# A nanobody against a DUF1488 domain-containing protein from Paraburkholderia

Target sequence: MLINFPSGPAFWTTNRTIAFAAFVDGVEVICELSLEAIEEHFGASRSRRDSMIAAFDRHRSRIEAVAQRVIPQRLAAGRCPLFSRDFY

Starting nanobody, numbered sequentially along the chain: QVQLQESGGGLVQAGGSLRLSCAASGTNFSFPIMGWYRQAPGKQREWVAGILNSGDTEYADFVKGRFTISRDNAKNTVFLQMNSLKPEDTAVYYCNRVGATDDDPDTPWGKGTQVTVSS

Computed backbone of the complex, before any changes:
């Protein structure tokens, strides 16, 4: 399973997540990181959209490394959710 | 391979509005994340706005509050409503998926649509 992460925008979603793209064996999938995880591990307030996006951008490489570990076990229907527990 | 065709550009005075369309055709395709990009002469192509298949959107800071991206998944069409246009918005506008390369074999860049904003 080959996983890579294009550069590109992060999206604050109506699911209370930050969404970003990954490619799994050349197929685009959506990773969704909970706002709770960002708040707990990256020091951002989930009431402030700009704060959440900035925190995601500052820690993107670590978030992507976690996503790379989790995708093989959790990817379903083109989506991979990430939670606070994935960062311990 | 997917063909992307941009339309809706033109010449407009500063403060004016334009609505761009991007039609996708070709073999079966569905992209979770679509975007609009622009390129002014002598500059690199830059991301303008993006939209998930869920309808969630994001915008570059330089267009925030002035542009609105939308999509019609049933028609494989993406739109960009551009309001309060400024001369610095003058560029060729393109649509494509996230991660498309300059010579992308799956989603080649279209010809784009020229937007010219006069002062």
């Amino acid at each position: 399973m080959l996983i890579n992460f294009p550069s590109g925008p992060a999206f604050w979603t109506t699911n209370r997540t930050i969404a970003f793209a990954a490619f799994v064996d050349g197929v685009e999938v959506i990773c969704e990181l909970s706002l709770e995880a960002i708040e707990e591990h990256f020091g951002a307030s989930r009431s402030r959209r700009d704060s959440m996006i900035a925190a995601f951008d500052r820690h993107r490489s670590r978030i992507e490394a976690v996503a790379q570990r989790v995708i093989p076990q959790r990817l379903a229907a083109g989506r991979c959710p990430l939670f606070s527990r994935d960062f311990y | 391979q997917v063909q992307l065709q941009e339309s809706g550009g033109g010449l407009v005075q500063a403060g004016g509005s334009l609505r761009l369309s991007c039609a996708a055709s070709g073999t079966n395709f569905s992209f979770p994340i679509m975007g609009w990009y622009r390129q002014a002469p002598g500059k690199q192509r830059e991301w303008v706005a993006g939209i998930l298949n869920s309808g969630d959107t994001e915008y570059a800071d330089f267009v925030k509050g002035r542009f609105t991206i939308s999509r019609d998944n049933a028609k494989n069409t993406v739109f960009l409503q551009m309001n309060s246009l400024k001369p610095e918005d003058t560029a060729v506008y393109y649509c494509n998926r996230v991660g498309a390369t300059d010579d992308d074999p799956d989603t080649p860049w279209g010809k784009g649509t020229q937007v010219t904003v006069s002062s």

Every structure and outcome here is a computed prediction, and nothing has been measured.

Step 1. The nanobody receives F to L at position 31, in CDR1. The replacement is predicted to be helpful. F31 only brushes target E28, and L31 makes no lasting contact at all, so the contacts do not explain the gain. This variant becomes the incumbent.

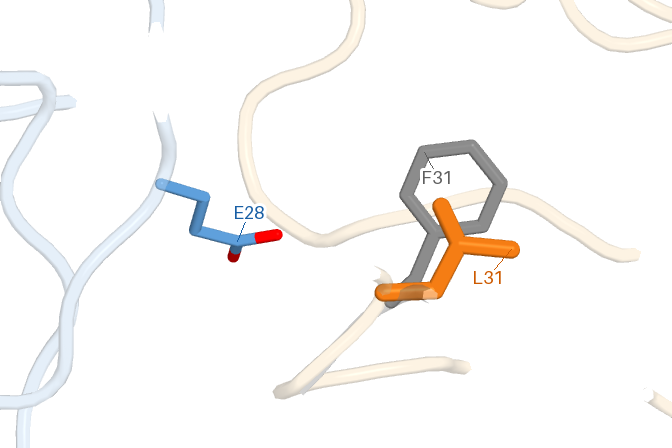
F to L at position 31 near target E28, with the old side chain gray, the new one orange and target residues blue. The close-ups each come from a single predicted structure, whose polar contacts are dashed; a bond that most other predictions lack is treated as absent in the text.

Step 2. Three replacements come together: I to R at position 33, D to I at 56 and G to Y at 99. Computed binding drops sharply, and no reliable complex forms. In the incumbent, I33 of CDR1 rests on target F11, A21, E28 and I30, a mostly nonpolar patch that probably suits arginine poorly. D56 of CDR2 hydrogen-bonds to target T14, which an isoleucine side chain cannot do. G99 of CDR3 grazes target P6 and S7, where tyrosine adds considerable bulk.

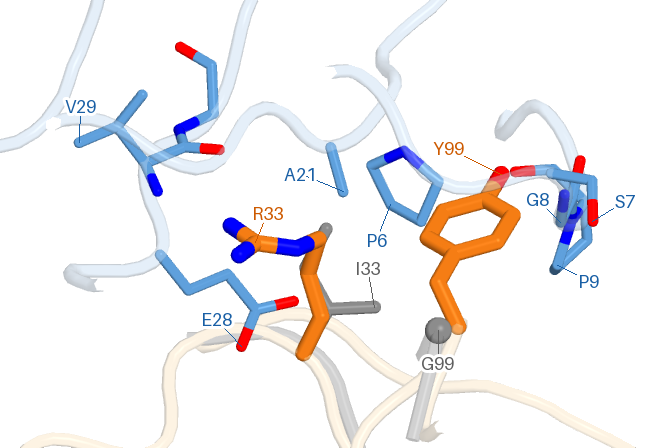
The replacements at 33 and 99, overlaid on the earlier pose, with target P6, S7, A21 and I30.

Step 3. I to V at position 33 accompanies E to P at 58 and R to Q at 97. The set is expected to reduce affinity greatly, and the binding mode becomes uncertain. E58 of CDR2 lies on target F11, hydrogen-bonds to the W12 backbone and pairs with R49, while R97 of CDR3 leans on target F23. Shorter side chains may lose this packing, and proline may distort the strand, but the causes cannot be separated.

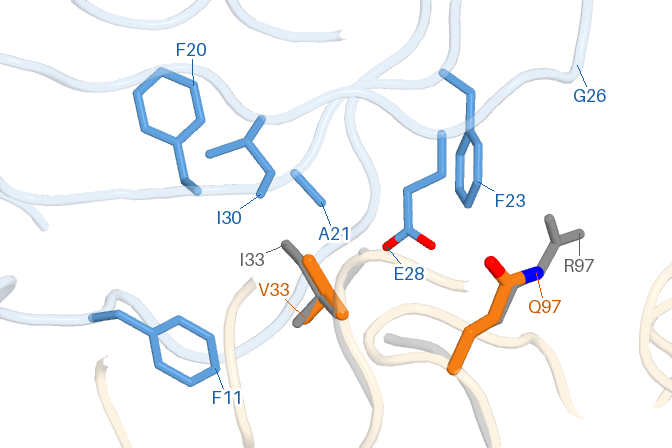
The replacements at 33 and 97, overlaid on the earlier pose, with target F11, A21 and F23.

Step 4. The replacements are P to V at position 32, E to D at 58 and R to P at 97. They are predicted to be very harmful, leaving no dependable placement. P32 of CDR1 normally sits against target E28 and I30, and its ring may help shape the loop. Aspartate keeps the charge at 58 with less reach, and proline at 97 gives up the long side chain that meets target F23.

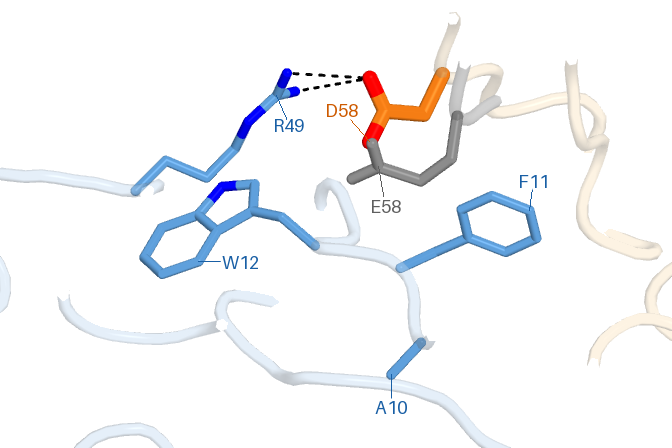
E to D at position 58, with target F11, W12 and R49.

Step 5. G to Y at position 50, in CDR2, is tested alone. Computed binding falls steeply, and the nanobody no longer docks convincingly. G50 just touches target F11. A slight contact can look like an opening for a larger residue, but here glycine probably leaves the room that the target's ring needs.

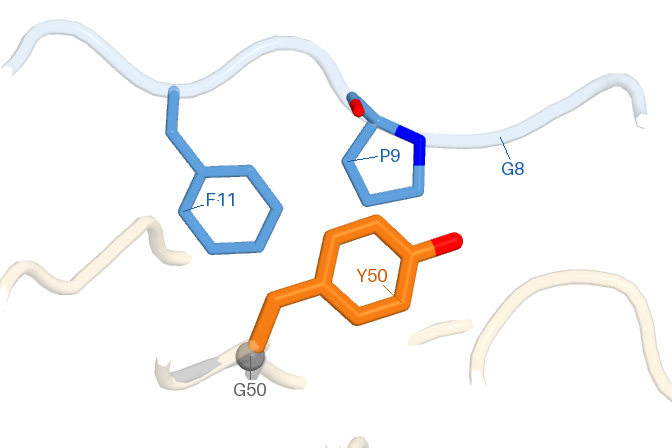
G to Y at position 50, overlaid on the earlier pose, with target G8, P9 and F11.

Step 6. This step combines I to L at position 33, L to E at 52 and D to N at 56. A large loss of affinity is expected, with no trustworthy complex. I33 and L52 of CDR2 both press on target F11, so the variant reshapes one nonpolar partner of that ring and makes the other charged. Asparagine could in principle still hydrogen-bond to target T14, although its effect is not isolated.

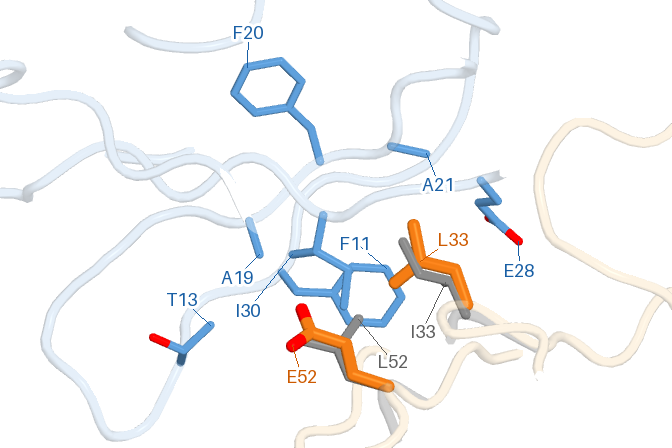
The replacements at 33 and 52, overlaid on the earlier pose, with target F11, A21 and I30.

Step 7. CDR2 takes G to R at position 50, D to Y at 56 and T to Q at 57. The prediction is that these are severely harmful, and the placement is again unresolved. Arginine may crowd target F11, as tyrosine seems to in step 5. The variant also removes the carboxylate facing target T14 and lengthens residue 57, which only skims F11.

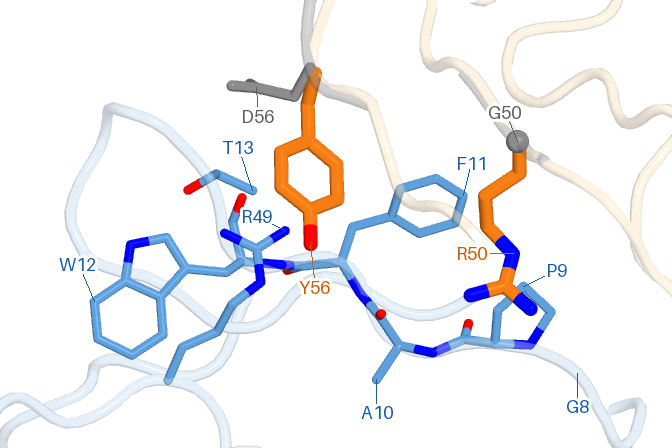
The replacements at 50 and 56, overlaid on the earlier pose, with target F11, W12 and T13.

Step 8. I to T at position 51 joins L to P at 52 and G to M at 99. Computed binding goes far down, without a credible docked structure. I51 has only marginal contact with target F11, whereas L52 lies firmly against it. Proline could both remove that packing and bend CDR2, and methionine may crowd target P6 and S7.

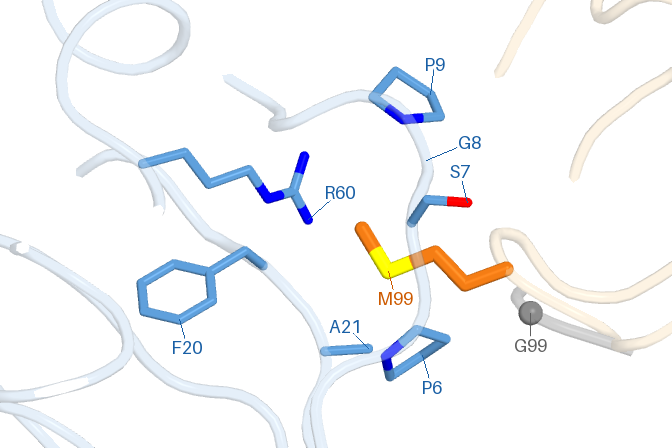
G to M at position 99, with target P6, S7, G8 and P9.

Step 9. F to Y at position 29, in CDR1, is paired with E to A at 58. Together they are expected to reduce affinity considerably. Neither residue at 29 holds a contact with the target. A58 still meets target F11 but loses the hydrogen bond to the W12 backbone and the salt bridge to R49. Those are the visible losses, although the pairing leaves the cause unproven.

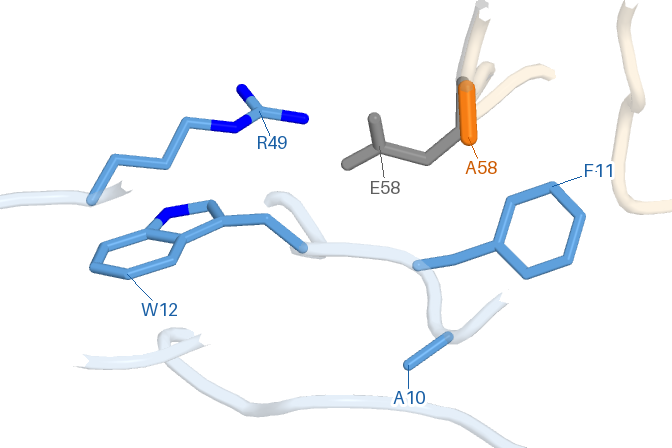
E to A at position 58, with target F11, W12 and R49.

Step 10. The variant carries I to P at position 33, D to G at 56 and E to R at 58. It is predicted to be highly harmful, and no binding mode stands out. Proline alters a central nonpolar contact, and glycine removes the side chain that bonds to target T14. Arginine at 58 turns an attraction to target R49 into a possible repulsion. The incumbent remains the design from step 1.

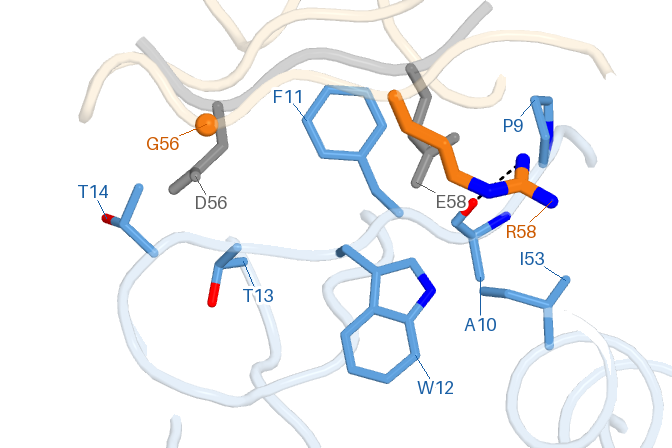
The replacements at 56 and 58, with target F11, W12, T13 and T14.

Step 11. S to N at position 54, in CDR2, comes with E to A at 58. Computed binding goes up. S54 has no stable contact, but N54 lightly touches target T14 and N15, and the nanobody's D56 now also rests against T14. A58 again keeps only the packing on target F11, so the salt bridge to R49 is dispensable in this setting. A closer fit around T14 may outweigh its loss. Both replacements enter the incumbent.

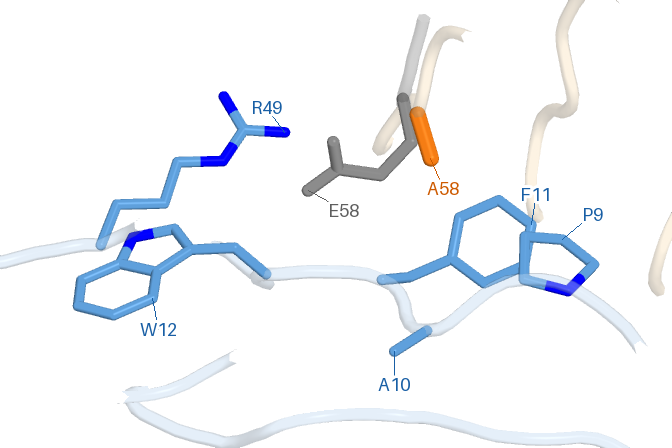
E to A at position 58, with target P9, F11, W12 and R49.

Step 12. The sole replacement is V to M at position 98, in CDR3. It is expected to reduce affinity by a wide margin. V98 sits on target P9. M98 keeps that contact, reaches F11 and A21, and gains a backbone hydrogen bond to E28. The contacts do not account for the decline, and they show that a richer set of interactions need not mean a better prediction.

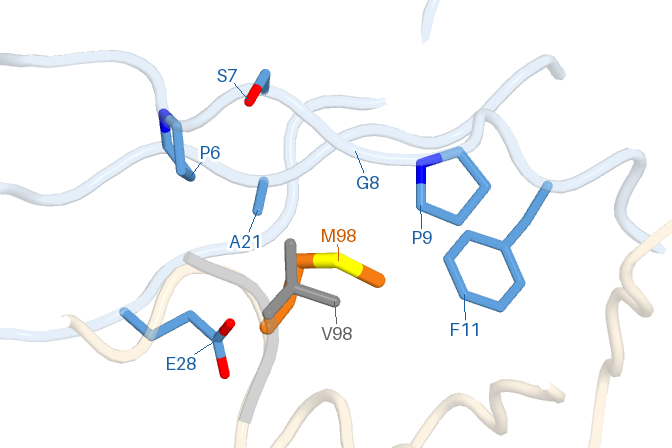
V to M at position 98, with target P9, F11, A21 and E28.

Step 13. L to F at position 31 is combined with T to V at 57. The pair is predicted to be very harmful. F31 recovers its faint contact with target E28. Valine resembles threonine in shape but lacks the hydroxyl, and it stays near target F11 and R49 while losing a light touch on W12. Such small differences hardly explain so large a fall.

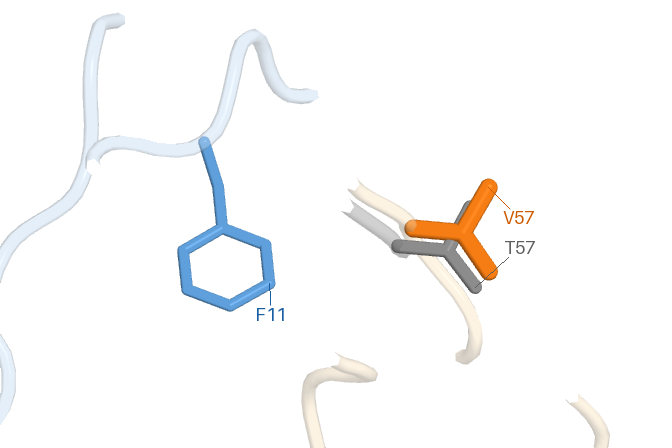
T to V at position 57, with target F11.

Step 14. F to Y at position 29 is now tested by itself. It is predicted to be harmless, with no clear benefit, and the incumbent is unchanged. Neither ring engages the target steadily. This variant differs from the much poorer one in step 9 only by having N54 in place of S54, so asparagine makes the difference when Y29 and A58 are present.

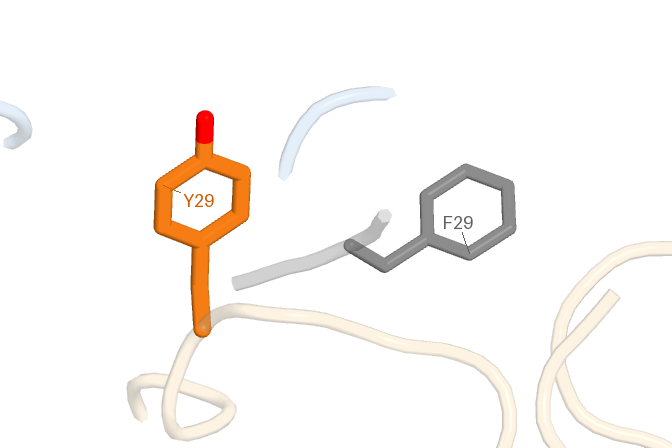
F to Y at position 29, with the old binder overlaid on the new pose and no target residue close enough to draw.

Step 15. The replacements are N to Y at position 54, T to W at 57 and R to I at 97. Computed binding declines heavily. Y54 leaves target T14 and N15 to hydrogen-bond with E32 and lie against R79. W57 merely brushes target F11 and W12, I97 still meets F23, and the backbone of the nanobody's I33 gains a hydrogen bond to target E28. Losing the small polar residue beside T14 may matter more than these additions, but no replacement is isolated.

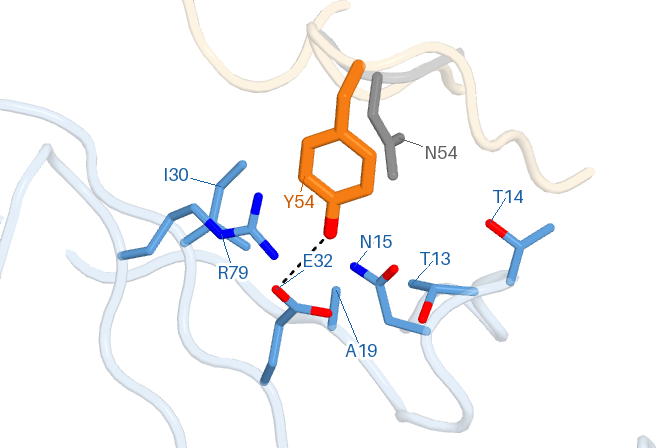
N to Y at position 54, with target T14, N15, E32 and R79.

Step 16. F to Y at position 29, L to F at 31 and N to I at 53 are made together. They are expected to enhance affinity. Y29 now hydrogen-bonds to target E28, and F31 grazes the same residue. I53 of CDR2 touches target I30 as lightly as N53 does, but is a better nonpolar match. Because Y29 alone changes little, the gain seems to need one or both of its companions. All three pass into the incumbent, where R97 also forms a salt bridge with target E28.

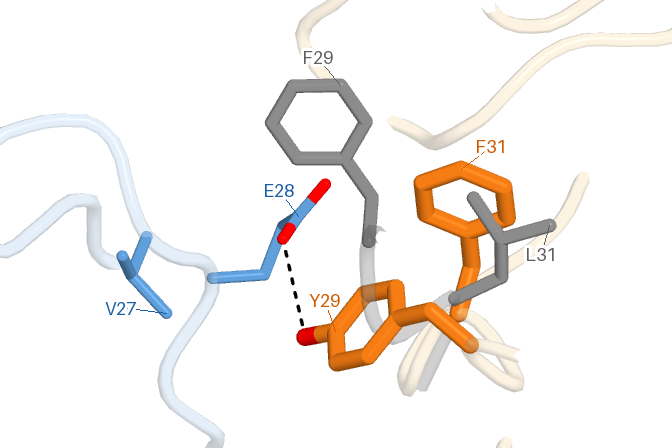
The replacements at 29 and 31, with the old binder overlaid on the new pose, near target V27 and E28.

Step 17. G to L at position 50 accompanies L to D at 52 and R to K at 97. The set is predicted to be strongly harmful, and the docking becomes unreliable. Leucine fills the space beside target F11, while aspartate puts a charge where L52 covers that ring. Lysine stays positive but may not reproduce the way R97 lies on target F23 and pairs with E28.

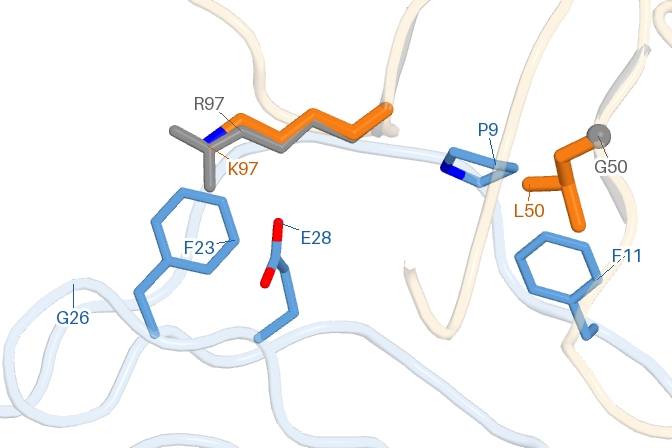
The replacements at 50 and 97, overlaid on the earlier pose, with target F11, F23 and E28.

Step 18. P to S at position 32 is paired with N to S at 54. Computed binding goes down sharply. S32 keeps the packing on target E28 and I30 and adds hydrogen bonding to E28, as does the backbone of the nanobody's I33. However, S54 loses touch with target T14 and N15, and D56 loses its packing on T14 and a hydrogen bond to it. This fits a supporting role for N54, though a more flexible CDR1 may also contribute.

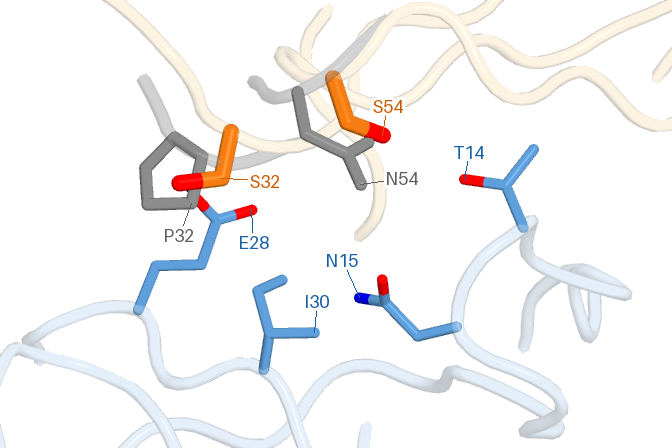
The replacements at 32 and 54, with target T14, N15, E28 and I30.

Step 19. The variant has I to F at position 33, I to R at 53 and G to E at 99. A major reduction in affinity is expected, and no firm placement emerges. Phenylalanine may be too large for the site that I33 fills among target F11, A21 and I30. The other replacements put charges near nonpolar target residues, arginine by I30 and glutamate by P6 and F23.

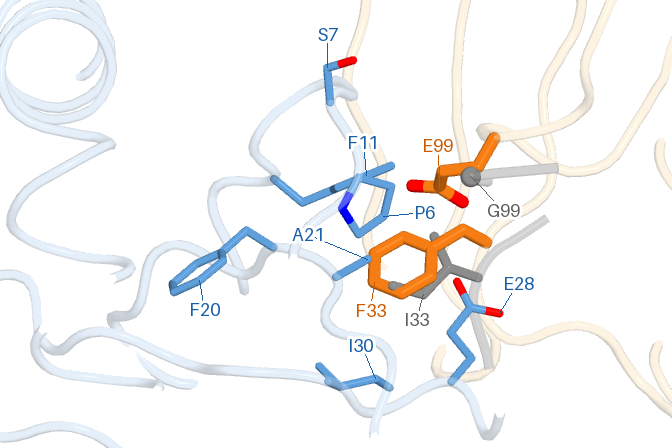
The replacements at 33 and 99, overlaid on the earlier pose, with target P6, F11, A21 and I30.

The best design overall is the incumbent from step 16, which has a confidently modelled interface and is predicted to bind far better than the start. It carries Y29, I53, N54 and A58, with position 31 back at its original phenylalanine.

Final nanobody: QVQLQESGGGLVQAGGSLRLSCAASGTNYSFPIMGWYRQAPGKQREWVAGILINGDTAYADFVKGRFTISRDNAKNTVFLQMNSLKPEDTAVYYCNRVGATDDDPDTPWGKGTQVTVSS

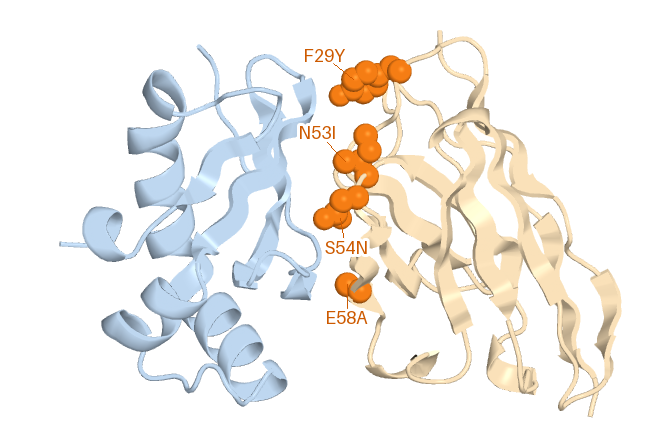
The final complex, with the target pale blue, the nanobody pale orange and side chains that differ from the start as orange spheres.

On this target, the predictions favor a close nonpolar fit around F11, A21 and I30. The nanobody supplies it through P32, I33, L52 and A58, with G50 apparently leaving room and framework W47 resting on target P9. Polar side chains serve the edges. D56, supported by N54, holds target T14, while Y29 hydrogen-bonds to target E28 and R97 pairs with it and covers F23. An acid at 58 is optional when N54 is present, even though framework K64 lies near the like charge of target R49.

The clearest things to avoid are tyrosine at 50 and methionine at 98, each predicted to be very harmful alone. Every variant that alters 32, 33, 52, 56, 57, 97 or 99 also fares badly, though always alongside other replacements, so the case for keeping each one is less certain. Overall, the predictions favor preserving the compact nonpolar center, keeping new bulk and charge out of it, and making modest changes around its rim.